# Designing a minibinder for a TonB C-terminal domain

The target is the TonB C-terminal domain-containing protein from Stenotrophobium rhamnosiphilum.

Target sequence: MLAVACAANNRSAWTDSNGYSYWTDKNGVVHDDRSACRRNKEINEGFETARSMLTDATDRESNEASIKLVMISLVIKGSGDFEDVKVLSSSLKSDEALAKVVNIVSKVKMKPVDCGDFTVPRYPLRFVYK

Starting binder: MITYKLKFSDTYEEDDDDDDNEIFDYYYFEITIDGVTWEADVIKDEEGKLQIIAKNNGSSLSFNDDEGKSDIEEKLVSVIKKAIAEYEAEQ

Predicted structure:
Amino acid sequence: MLAVACAANNRSAWTDSNGYSYWTDKNGVVHDDRSACRRNKEINEGFETARSMLTDATDRESNEASIKLVMISLVIKGSGDFEDVKVLSSSLKSDEALAKVVNIVSKVKMKPVDCGDFTVPRYPLRFVYK
Amino acid sequence: MITYKLKFSDTYEEDDDDDDNEIFDYYYFEITIDGVTWEADVIKDEEGKLQIIAKNNGSSLSFNDDEGKSDIEEKLVSVIKKAIAEYEAEQ
């Protein structure tokens, strides 16, 4: 999930168990995405469609039960296409693996919506290896 | 002197094709230790284990709480665990 981080004490943003995201603005007012055109639950489901390919692409980085993390940003177009995928930080050692991750994510497609483009400033892609 | 600020947190499910979904929490912190500021991406799994990426002026550390750690990595883990415990106590 992505939420817009606001200047708040120690409660900038969170997501509840139903997948609705909340954030607190600089005035202490809580906002949520329950009426948003792109809800965090649906965005998470979009990324999960690529899970097996992402796991396969990073398999060479696995070594026992390591958890690997890649933080990305992207834009989800009204068409559902993922664009402008960028790596913000990564625990992967291989530039080749990172390039594969970016390529795979760039091919994800969600359902079209009428509300235009949706920016995802930070999304954690985590990989668990056995 | 150590200070921190939680900038963003979220909870994720990895798999919805059965009832045994795995859940993890993501936290994004700004942490200052002895005048040095780190931006930390943190994953906490259902077992409470942490995976951390911490960046400082272009430097990047990647570690978890299960492996041997340098002095700075140990300080970061300690701060992160405290910050998460404080956040969770407020829920």
């Amino acid at each position: 999930m992505l939420a817009v981080a606001c200047a708040a004490n120690n409660r900038s943003a969170w997501t509840d168990s139903n997948g609705y995201s909340y954030w607190t603005d600089k005035n202490g007012v809580v906002h949520d995405d329950r009426s948003a055109c792109r809800r965090n639950k649906e965005i998470n489901e979009g990324f999960e469609t690529a899970r097996s390919m992402l796991t396969d692409a990073t398999d060479r980085e696995s070594n026992e039960a390591s958890i690997k993390l890649v933080m990305i940003s992207l834009v989800i177009k009204g068409s559902g296409d993922f664009e402008d995928v960028k790596v913000l930080s990564s625990s992967l050692k291989s530039d080749e693996a990172l390039a594969k991750v970016v390529n795979i994510v760039s091919k994800v497609k969600m359902k079209p919506v009428d509300c235009g483009d949706f920016t995802v400033p930070r999304y954690p892609l985590r990989f668990v290896y056995k | 002197m150590i200070t921190y600020k939680l900038k963003f947190s979220d909870t994720y499910e990895e798999d919805d094709d059965d009832d045994d979904n795995e859940i993890f929490d993501y936290y994004y912190f700004e942490i200052t230790i002895d005048g040095v500021t780190w931006e930390a991406d943190v994953i906490k799994d259902e077992e409470g284990k942490l995976q951390i990426i911490a960046k400082n002026n272009g430097s990047s550390l990647s570690f978890n709480d299960d492996e041997g750690k340098s002095d700075i990595e140990e300080k970061l883990v300690s701060v992160i665990k405290k910050a998460i415990a404080e956040y969770e106590a407020e829920q």

All structures and binding effects here are computed, not measured.

## The central strands

Problem: Binder Ile53 rests against target Leu69, Ser89, Ser90 and Ser91. Sort p.Ile53His by prediction: stronger binder, weaker binder or no change.

Solution: Much weaker in the model, which finds no reliable pose. A polar ring probably fits this patch less well than a branched hydrocarbon.

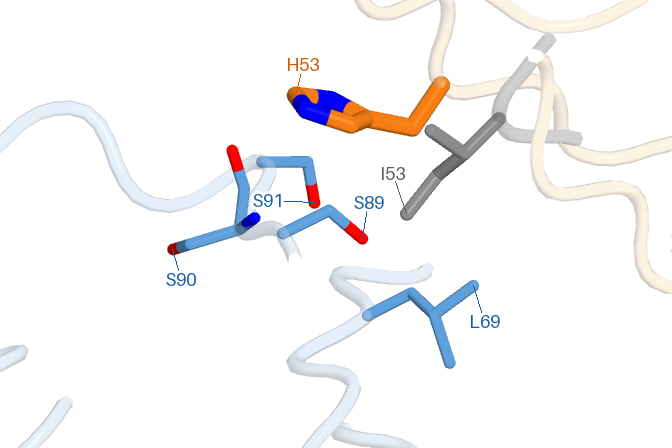
Binder p.Ile53His by target Leu69 and Ser89 to Ser91, with the old side chain gray, the new orange and target residues blue. These views use one predicted model apiece and draw its polar contacts as dashes; the discussion ignores those that don't recur across predictions.

Problem: Binder Tyr28 lies against target Arg122. Does p.Tyr28Trp give better predicted affinity than the running best?

Solution: No, about equal, so Tyr28 stays. Tryptophan keeps the contact, suggesting that either aromatic ring can support the arginine.

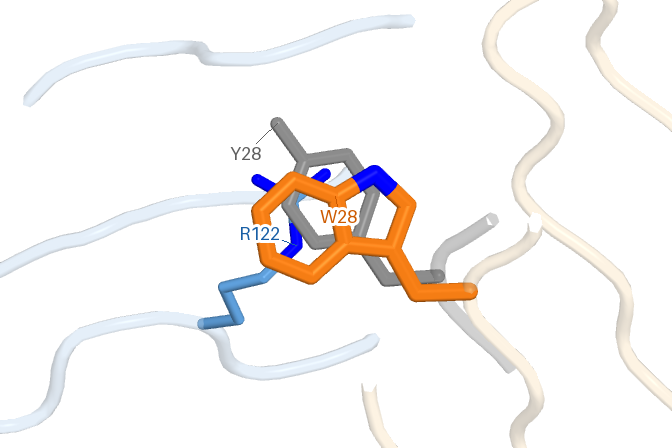
Binder p.Tyr28Trp beside target Arg122.

Problem: Binder Glu13 grazes target Glu48, and Tyr28 meets target Arg122. Is p.Glu13Asp + p.Tyr28Arg predicted to bind more strongly or weakly?

Solution: More weakly. Asp13 still grazes Glu48, but Arg28 brings positive charge beside Arg122. Repulsion may explain why hydrogen bonds from binder Tyr26 and Asp41 disappear.

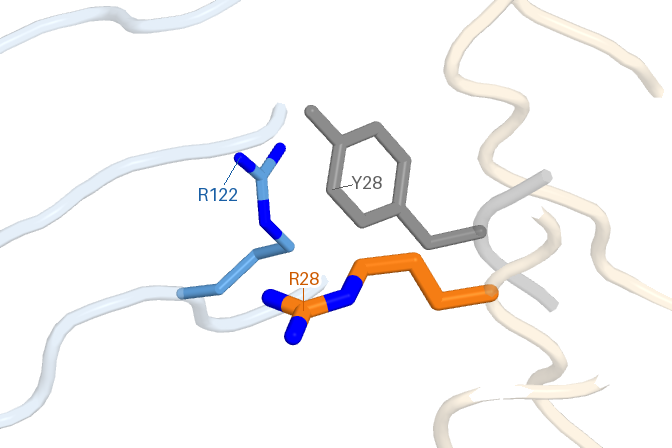
Binder p.Tyr28Arg beside target Arg122.

Problem: Binder Tyr12 contacts target Asn44, Tyr123 and Pro124, while Tyr28 meets target Arg122. Rate p.Tyr12Met + p.Tyr28Asp for predicted binding.

Solution: Harmful, most likely. Met12 loses Asn44, and Asp28 hardly reaches Arg122 despite its opposite charge. Losing either ring could be responsible.

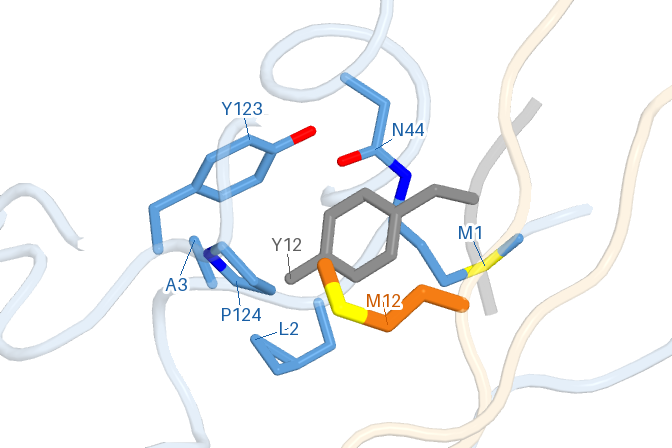
Binder p.Tyr12Met with target Asn44, Tyr123 and Pro124.

Problem: Binder Ser9 has no stable target contact. Is p.Ser9Tyr predicted to hold on as well as before?

Solution: Yes, and even better, becoming the running best. Tyr9 makes no stable contact either, so the benefit seems indirect: the pose shifts, binder Phe8 and Tyr26 settle against target Arg122, and Tyr12 hydrogen-bonds to its backbone.

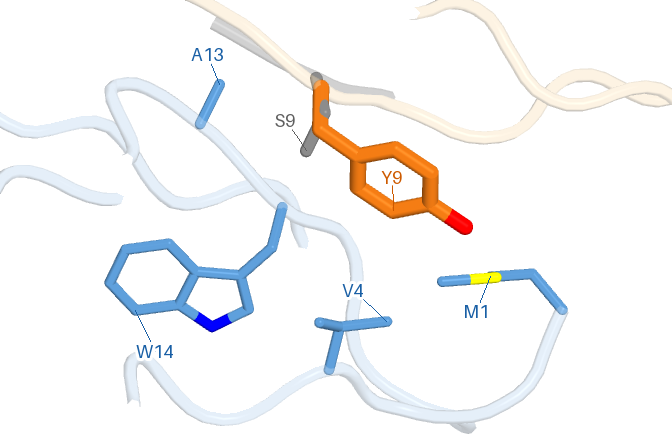
Binder p.Ser9Tyr with target Met1, Val4, Ala13 and Trp14.

Problem: Binder Asp41 touches target Met71, hydrogen-bonds to Ser89 and forms a salt bridge with Arg122. Is the predicted effect of p.Asp41Met on affinity positive, negative or null?

Solution: Strongly negative. Methionine merely leans on Ser89, and neighboring hydrogen bonds to Arg122 vanish. The carboxylate probably anchors this region.

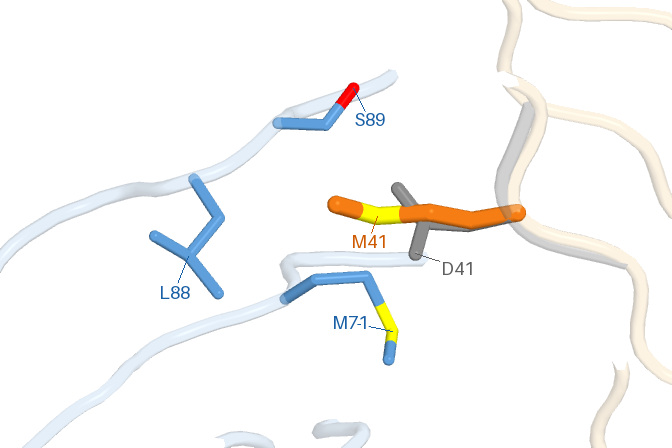
Binder p.Asp41Met by target Met71, Leu88 and Ser89, with the old binder overlaid on the new pose.

## The first strand and the helix

Problem: Binder Phe8 lies against target Arg122, and Gln91 brushes target Arg11. Where do predictions sort p.Phe8Asp + p.Gln91Tyr: stronger, weaker or unchanged?

Solution: Weaker. Tyr91 reaches target Asn27 and Gly28, but Asp8 leaves Arg122 and only skims Lys26. The peripheral gains apparently cannot repay lost central packing.

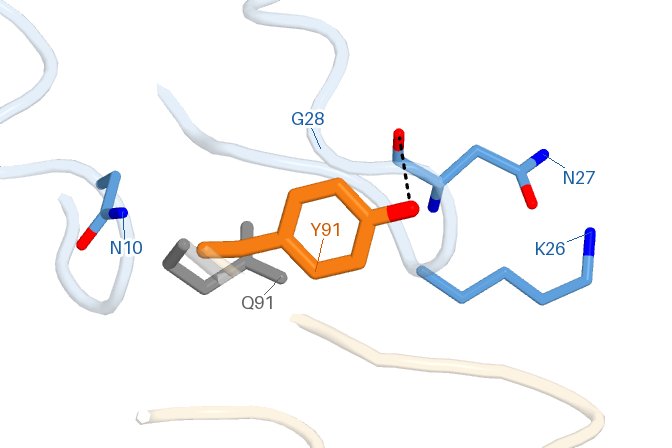
Binder p.Gln91Tyr by target Lys26, Asn27 and Gly28, with the old binder overlaid on the new pose.

Problem: Binder Tyr87, in the helix, just reaches target Arg11. Does p.Tyr87Phe improve predicted affinity?

Solution: No, it is about equal, and Tyr87 stays. Phenylalanine only brushes target Asn27, so the hydroxyl seems to contribute little.

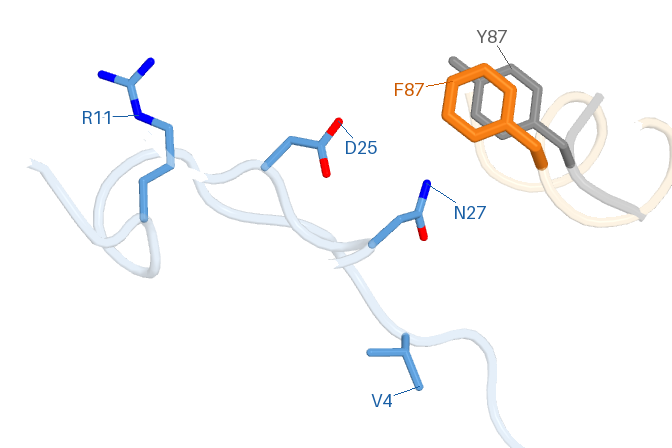
Binder p.Tyr87Phe with target Arg11, Asp25 and Asn27.

Problem: Binder Tyr9 lacks a stable contact, Glu14 forms salt bridges with target Arg51 and Arg126, and Ile43 touches target Leu69, Met71 and Pro124. Is p.Tyr9Trp + p.Glu14Lys + p.Ile43Gln a stronger or weaker binder in the model?

Solution: Far weaker, as computed. Trp9 gains no lasting contact, Lys14 loses the salt bridges, and Gln43 trades its hydrophobic partners for Arg126. Charge reversal and lost packing may both matter.

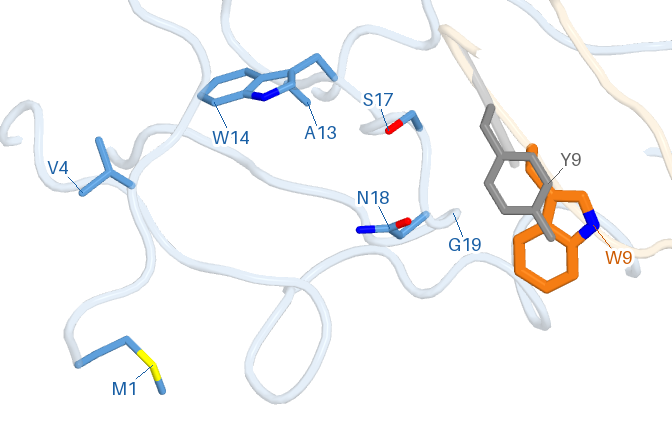
Binder p.Tyr9Trp with target Met1, Val4, Trp14 and Asn18.

## The outer strands and loops

Problem: Binder Gly58 has no lasting target contact, and Ser62 grazes target Ser91. Rate the predicted effect of p.Gly58Lys + p.Ser62Asp.

Solution: Beneficial, most likely, and both carry forward. Lys58 finds no steady partner, while Asp62 rests on Ser91 and pairs with target Lys68. That salt bridge is a plausible cause, though neither substitution is tested alone.

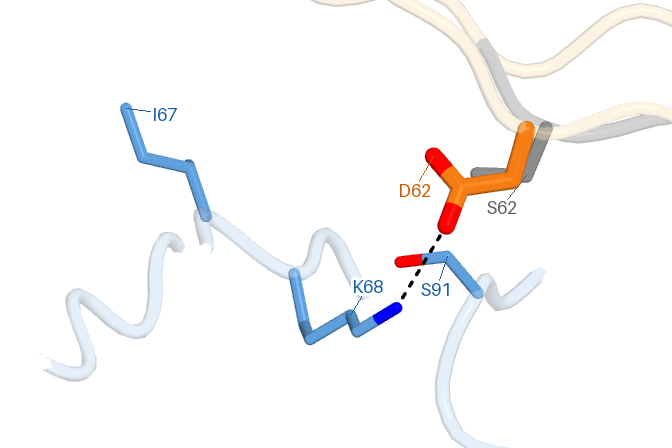
Binder p.Ser62Asp with target Ile67, Lys68 and Ser91.

Problem: Binder Glu14 pairs with target Arg51 and Arg126, Gln51 touches target Ile67 and Leu69, and Asp62 pairs with target Lys68. Is p.Glu14Asn + p.Gln51Ser + p.Asp62Ile expected to hold on as well?

Solution: No, its predicted grip is far poorer. Asn14 hydrogen-bonds to the Arg126 backbone, Ser51 keeps only Ile67, and Ile62 touches Ser91. Removing the acids erases their salt bridges, a likely cost.

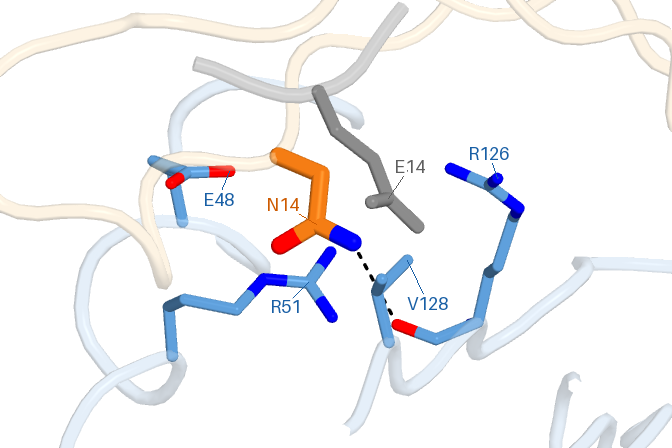
Binder p.Glu14Asn with target Glu48, Arg51 and Arg126.

Problem: Binder Glu14 bridges target Arg51 and Arg126, and Ile53 covers target Leu69 and Ser89 to Ser91. Is the computed effect of p.Glu14Asp + p.Ile53His positive, negative or null?

Solution: Strongly negative. The shorter Asp14 keeps Arg126, loses Arg51 and sits near the like-charged target Glu48. His53 loses Leu69 and Ser89, and its poor earlier showing suggests it could account for much of the drop.

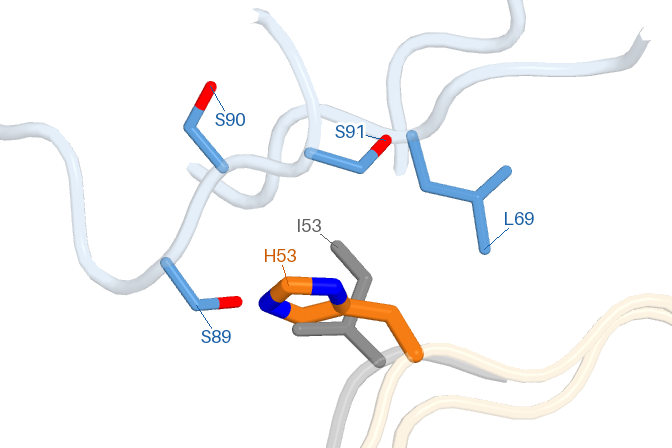
Binder p.Ile53His with target Leu69 and Ser89 to Ser91.

Problem: Binder Glu14 bridges target Arg51 and Arg126, Asp15 sits near target Glu48, and Lys55 touches target Ser89 and hydrogen-bonds to the Leu88 backbone. Sort p.Glu14Asp + p.Asp15Phe + p.Lys55Arg by predicted binding: stronger, weaker or unchanged.

Solution: Much weaker, even though Phe15 nestles among target Phe47, Leu54, Leu125 and Phe127. Asp14 loses the Arg51 salt bridge, while Arg55 drops its hydrogen bond and approaches the like-charged target Arg122. These losses, with reduced central packing, may outweigh the new patch.

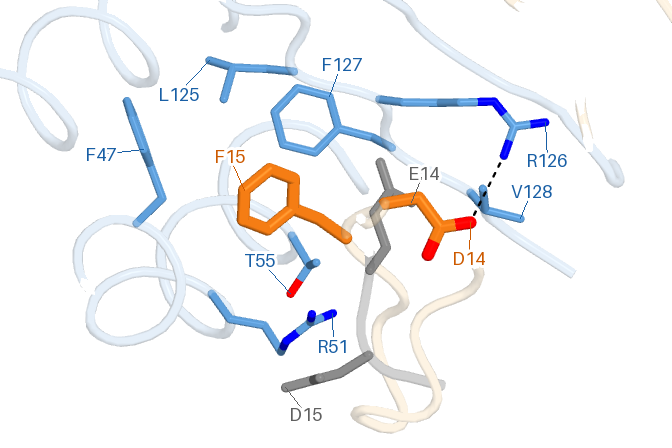
Binder p.Asp15Phe + p.Glu14Asp by target Phe47, Arg51 and Leu125 to Val128, with the old binder overlaid on the new pose.

## Across the sheet

Problem: Binder Asp15 sits near target Glu48. Tyr26 contacts target Met71, Arg122 and Pro124, and Ile43 contacts target Leu69, Met71 and Pro124. Does p.Asp15Asn + p.Tyr26Val + p.Ile43Leu improve predicted affinity?

Solution: Yes, making it the running best. Asn15 removes a like-charge pairing, Val26 keeps only Pro124, and Leu43 spans Leu69, Pro124 and Arg126. Binder Tyr12 gains a hydrogen bond to target Arg51 as Glu14 loses its salt bridge there. Less repulsion and repacking may both help.

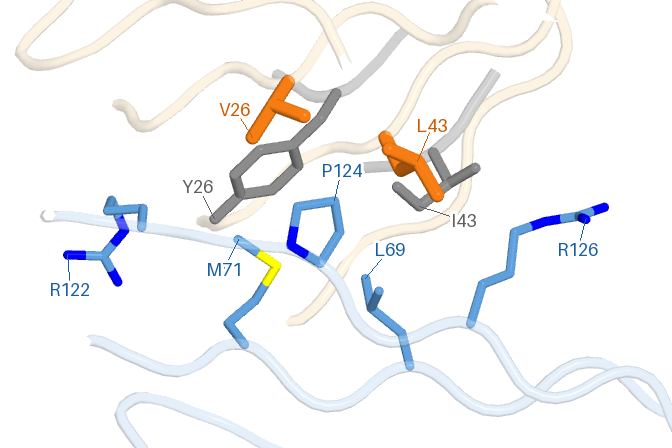
Binder p.Ile43Leu + p.Tyr26Val with target Leu69, Met71, Arg122, Pro124 and Arg126.

Problem: Binder Leu6 and Glu90 lack stable target contacts, while Tyr28 meets target Arg122. Is p.Leu6Ala + p.Tyr28Met + p.Glu90Leu predicted to be stronger or weaker?

Solution: Far weaker, with no dependable pose. Losing the ring at 28 may contribute, but the contacts cannot identify the cause.

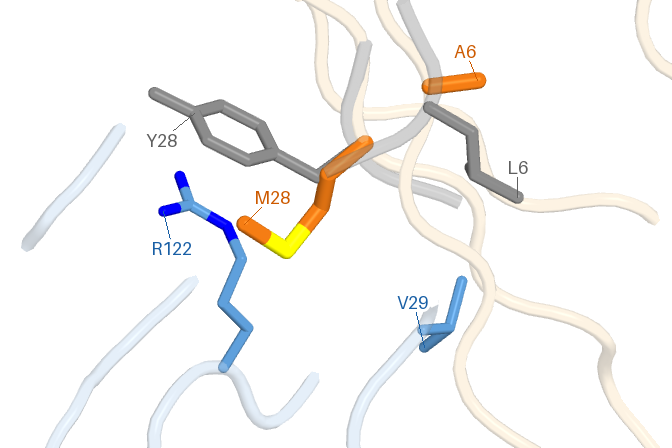
Binder p.Tyr28Met + p.Leu6Ala with target Val29 and Arg122, the variant overlaid on the earlier pose.

Problem: Binder Gln51 touches target Ile67 and hydrogen-bonds to its backbone, while Leu6 and Glu90 have no steady partners. Rate p.Leu6Arg + p.Gln51Asp + p.Glu90Asp for predicted binding.

Solution: Neutral, most likely, so none is kept. Arg6 hydrogen-bonds to target Ser17 and Asn18, Asp51 hardly reaches Ile67, and Asp90 stays unengaged. Gains and losses may cancel.

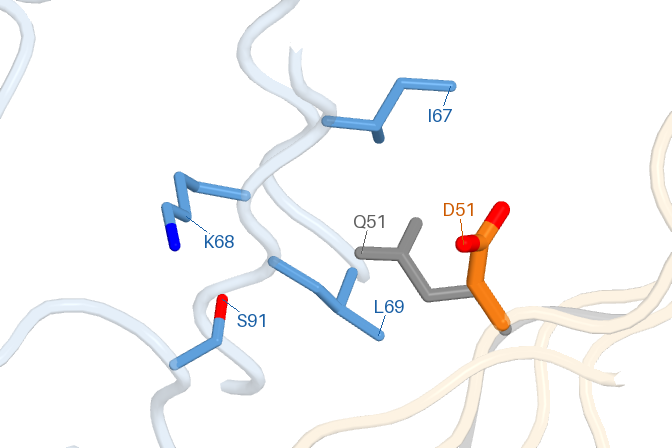
Binder p.Gln51Asp with target Ile67, Lys68 and Leu69.

Problem: Binder Phe24 lies against target Arg126. Is p.Phe24Asp predicted to hold on as well?

Solution: No, less well. Aspartate scarcely meets Arg126, although binder Glu22 regains a salt bridge with it. The ring's broad face apparently serves better than a short acid.

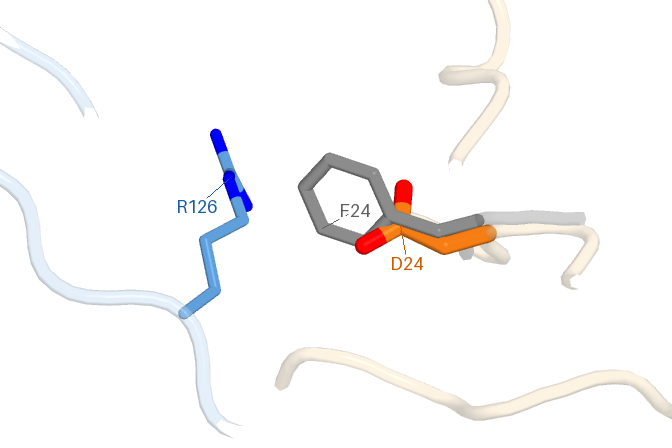
Binder p.Phe24Asp beside target Arg126.

Problem: Binder Asp10 hydrogen-bonds to target Asn40, Gln51 to the target Ile67 backbone, and Ile53 covers target Leu69, Ser89 and Ser90. Is the predicted effect of p.Asp10Ile + p.Gln51Arg + p.Ile53Gln positive, negative or null?

Solution: Negative. Arg51 and Gln53 add hydrogen bonds, including to target Ser91, but Ile10 loses Asn40 and binder Glu14 loses its salt bridge with target Arg126. The new bonds may not repay the cost of burying polar groups.

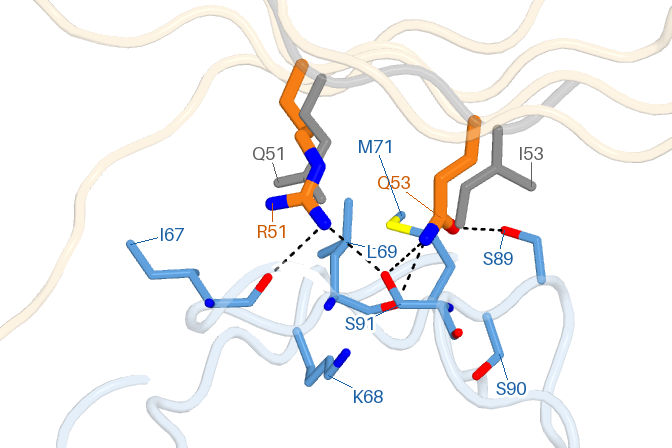
Binder p.Ile53Gln + p.Gln51Arg with target Ile67, Leu69, Ser89 and Ser91.

## The whole interface

The best design carries p.Ser9Tyr + p.Asp15Asn + p.Tyr26Val + p.Ile43Leu + p.Gly58Lys + p.Ser62Asp. It is predicted to bind far better than the start, with a confidently modelled interface.

Final binder: MITYKLKFYDTYEENDDDDDNEIFDVYYFEITIDGVTWEADVLKDEEGKLQIIAKNNKSSLDFNDDEGKSDIEEKLVSVIKKAIAEYEAEQ

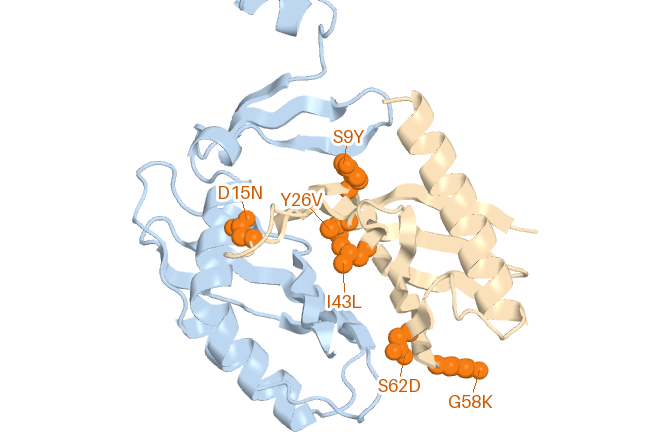
The final complex, with the target pale blue, the binder pale orange and changed side chains as orange spheres.

The predictions favor aromatic rings at binder positions 8, 24 and 28 against target Arg122 and Arg126, and Tyr12 against target Tyr123 and Pro124. Binder Val26, Leu43 and Ile53 provide aliphatic cover for target Pro124 and Leu69. Among charged residues, they favor binder Asp41 by target Arg122 and Ser89, and probably Glu14 by target Arg126.

Binder Tyr9 appears to help indirectly. Asn15 and Asp62 have support only in combinations, and the Asp62 salt bridge with target Lys68 does not persist in the final model.

The predictions disfavor histidine at binder position 53, losing the acid at 41, and trading the aromatic rings for short acids. They also suggest avoiding positive charge beside target Arg122, acids near target Glu48, and peripheral contacts gained at the expense of the central sheet.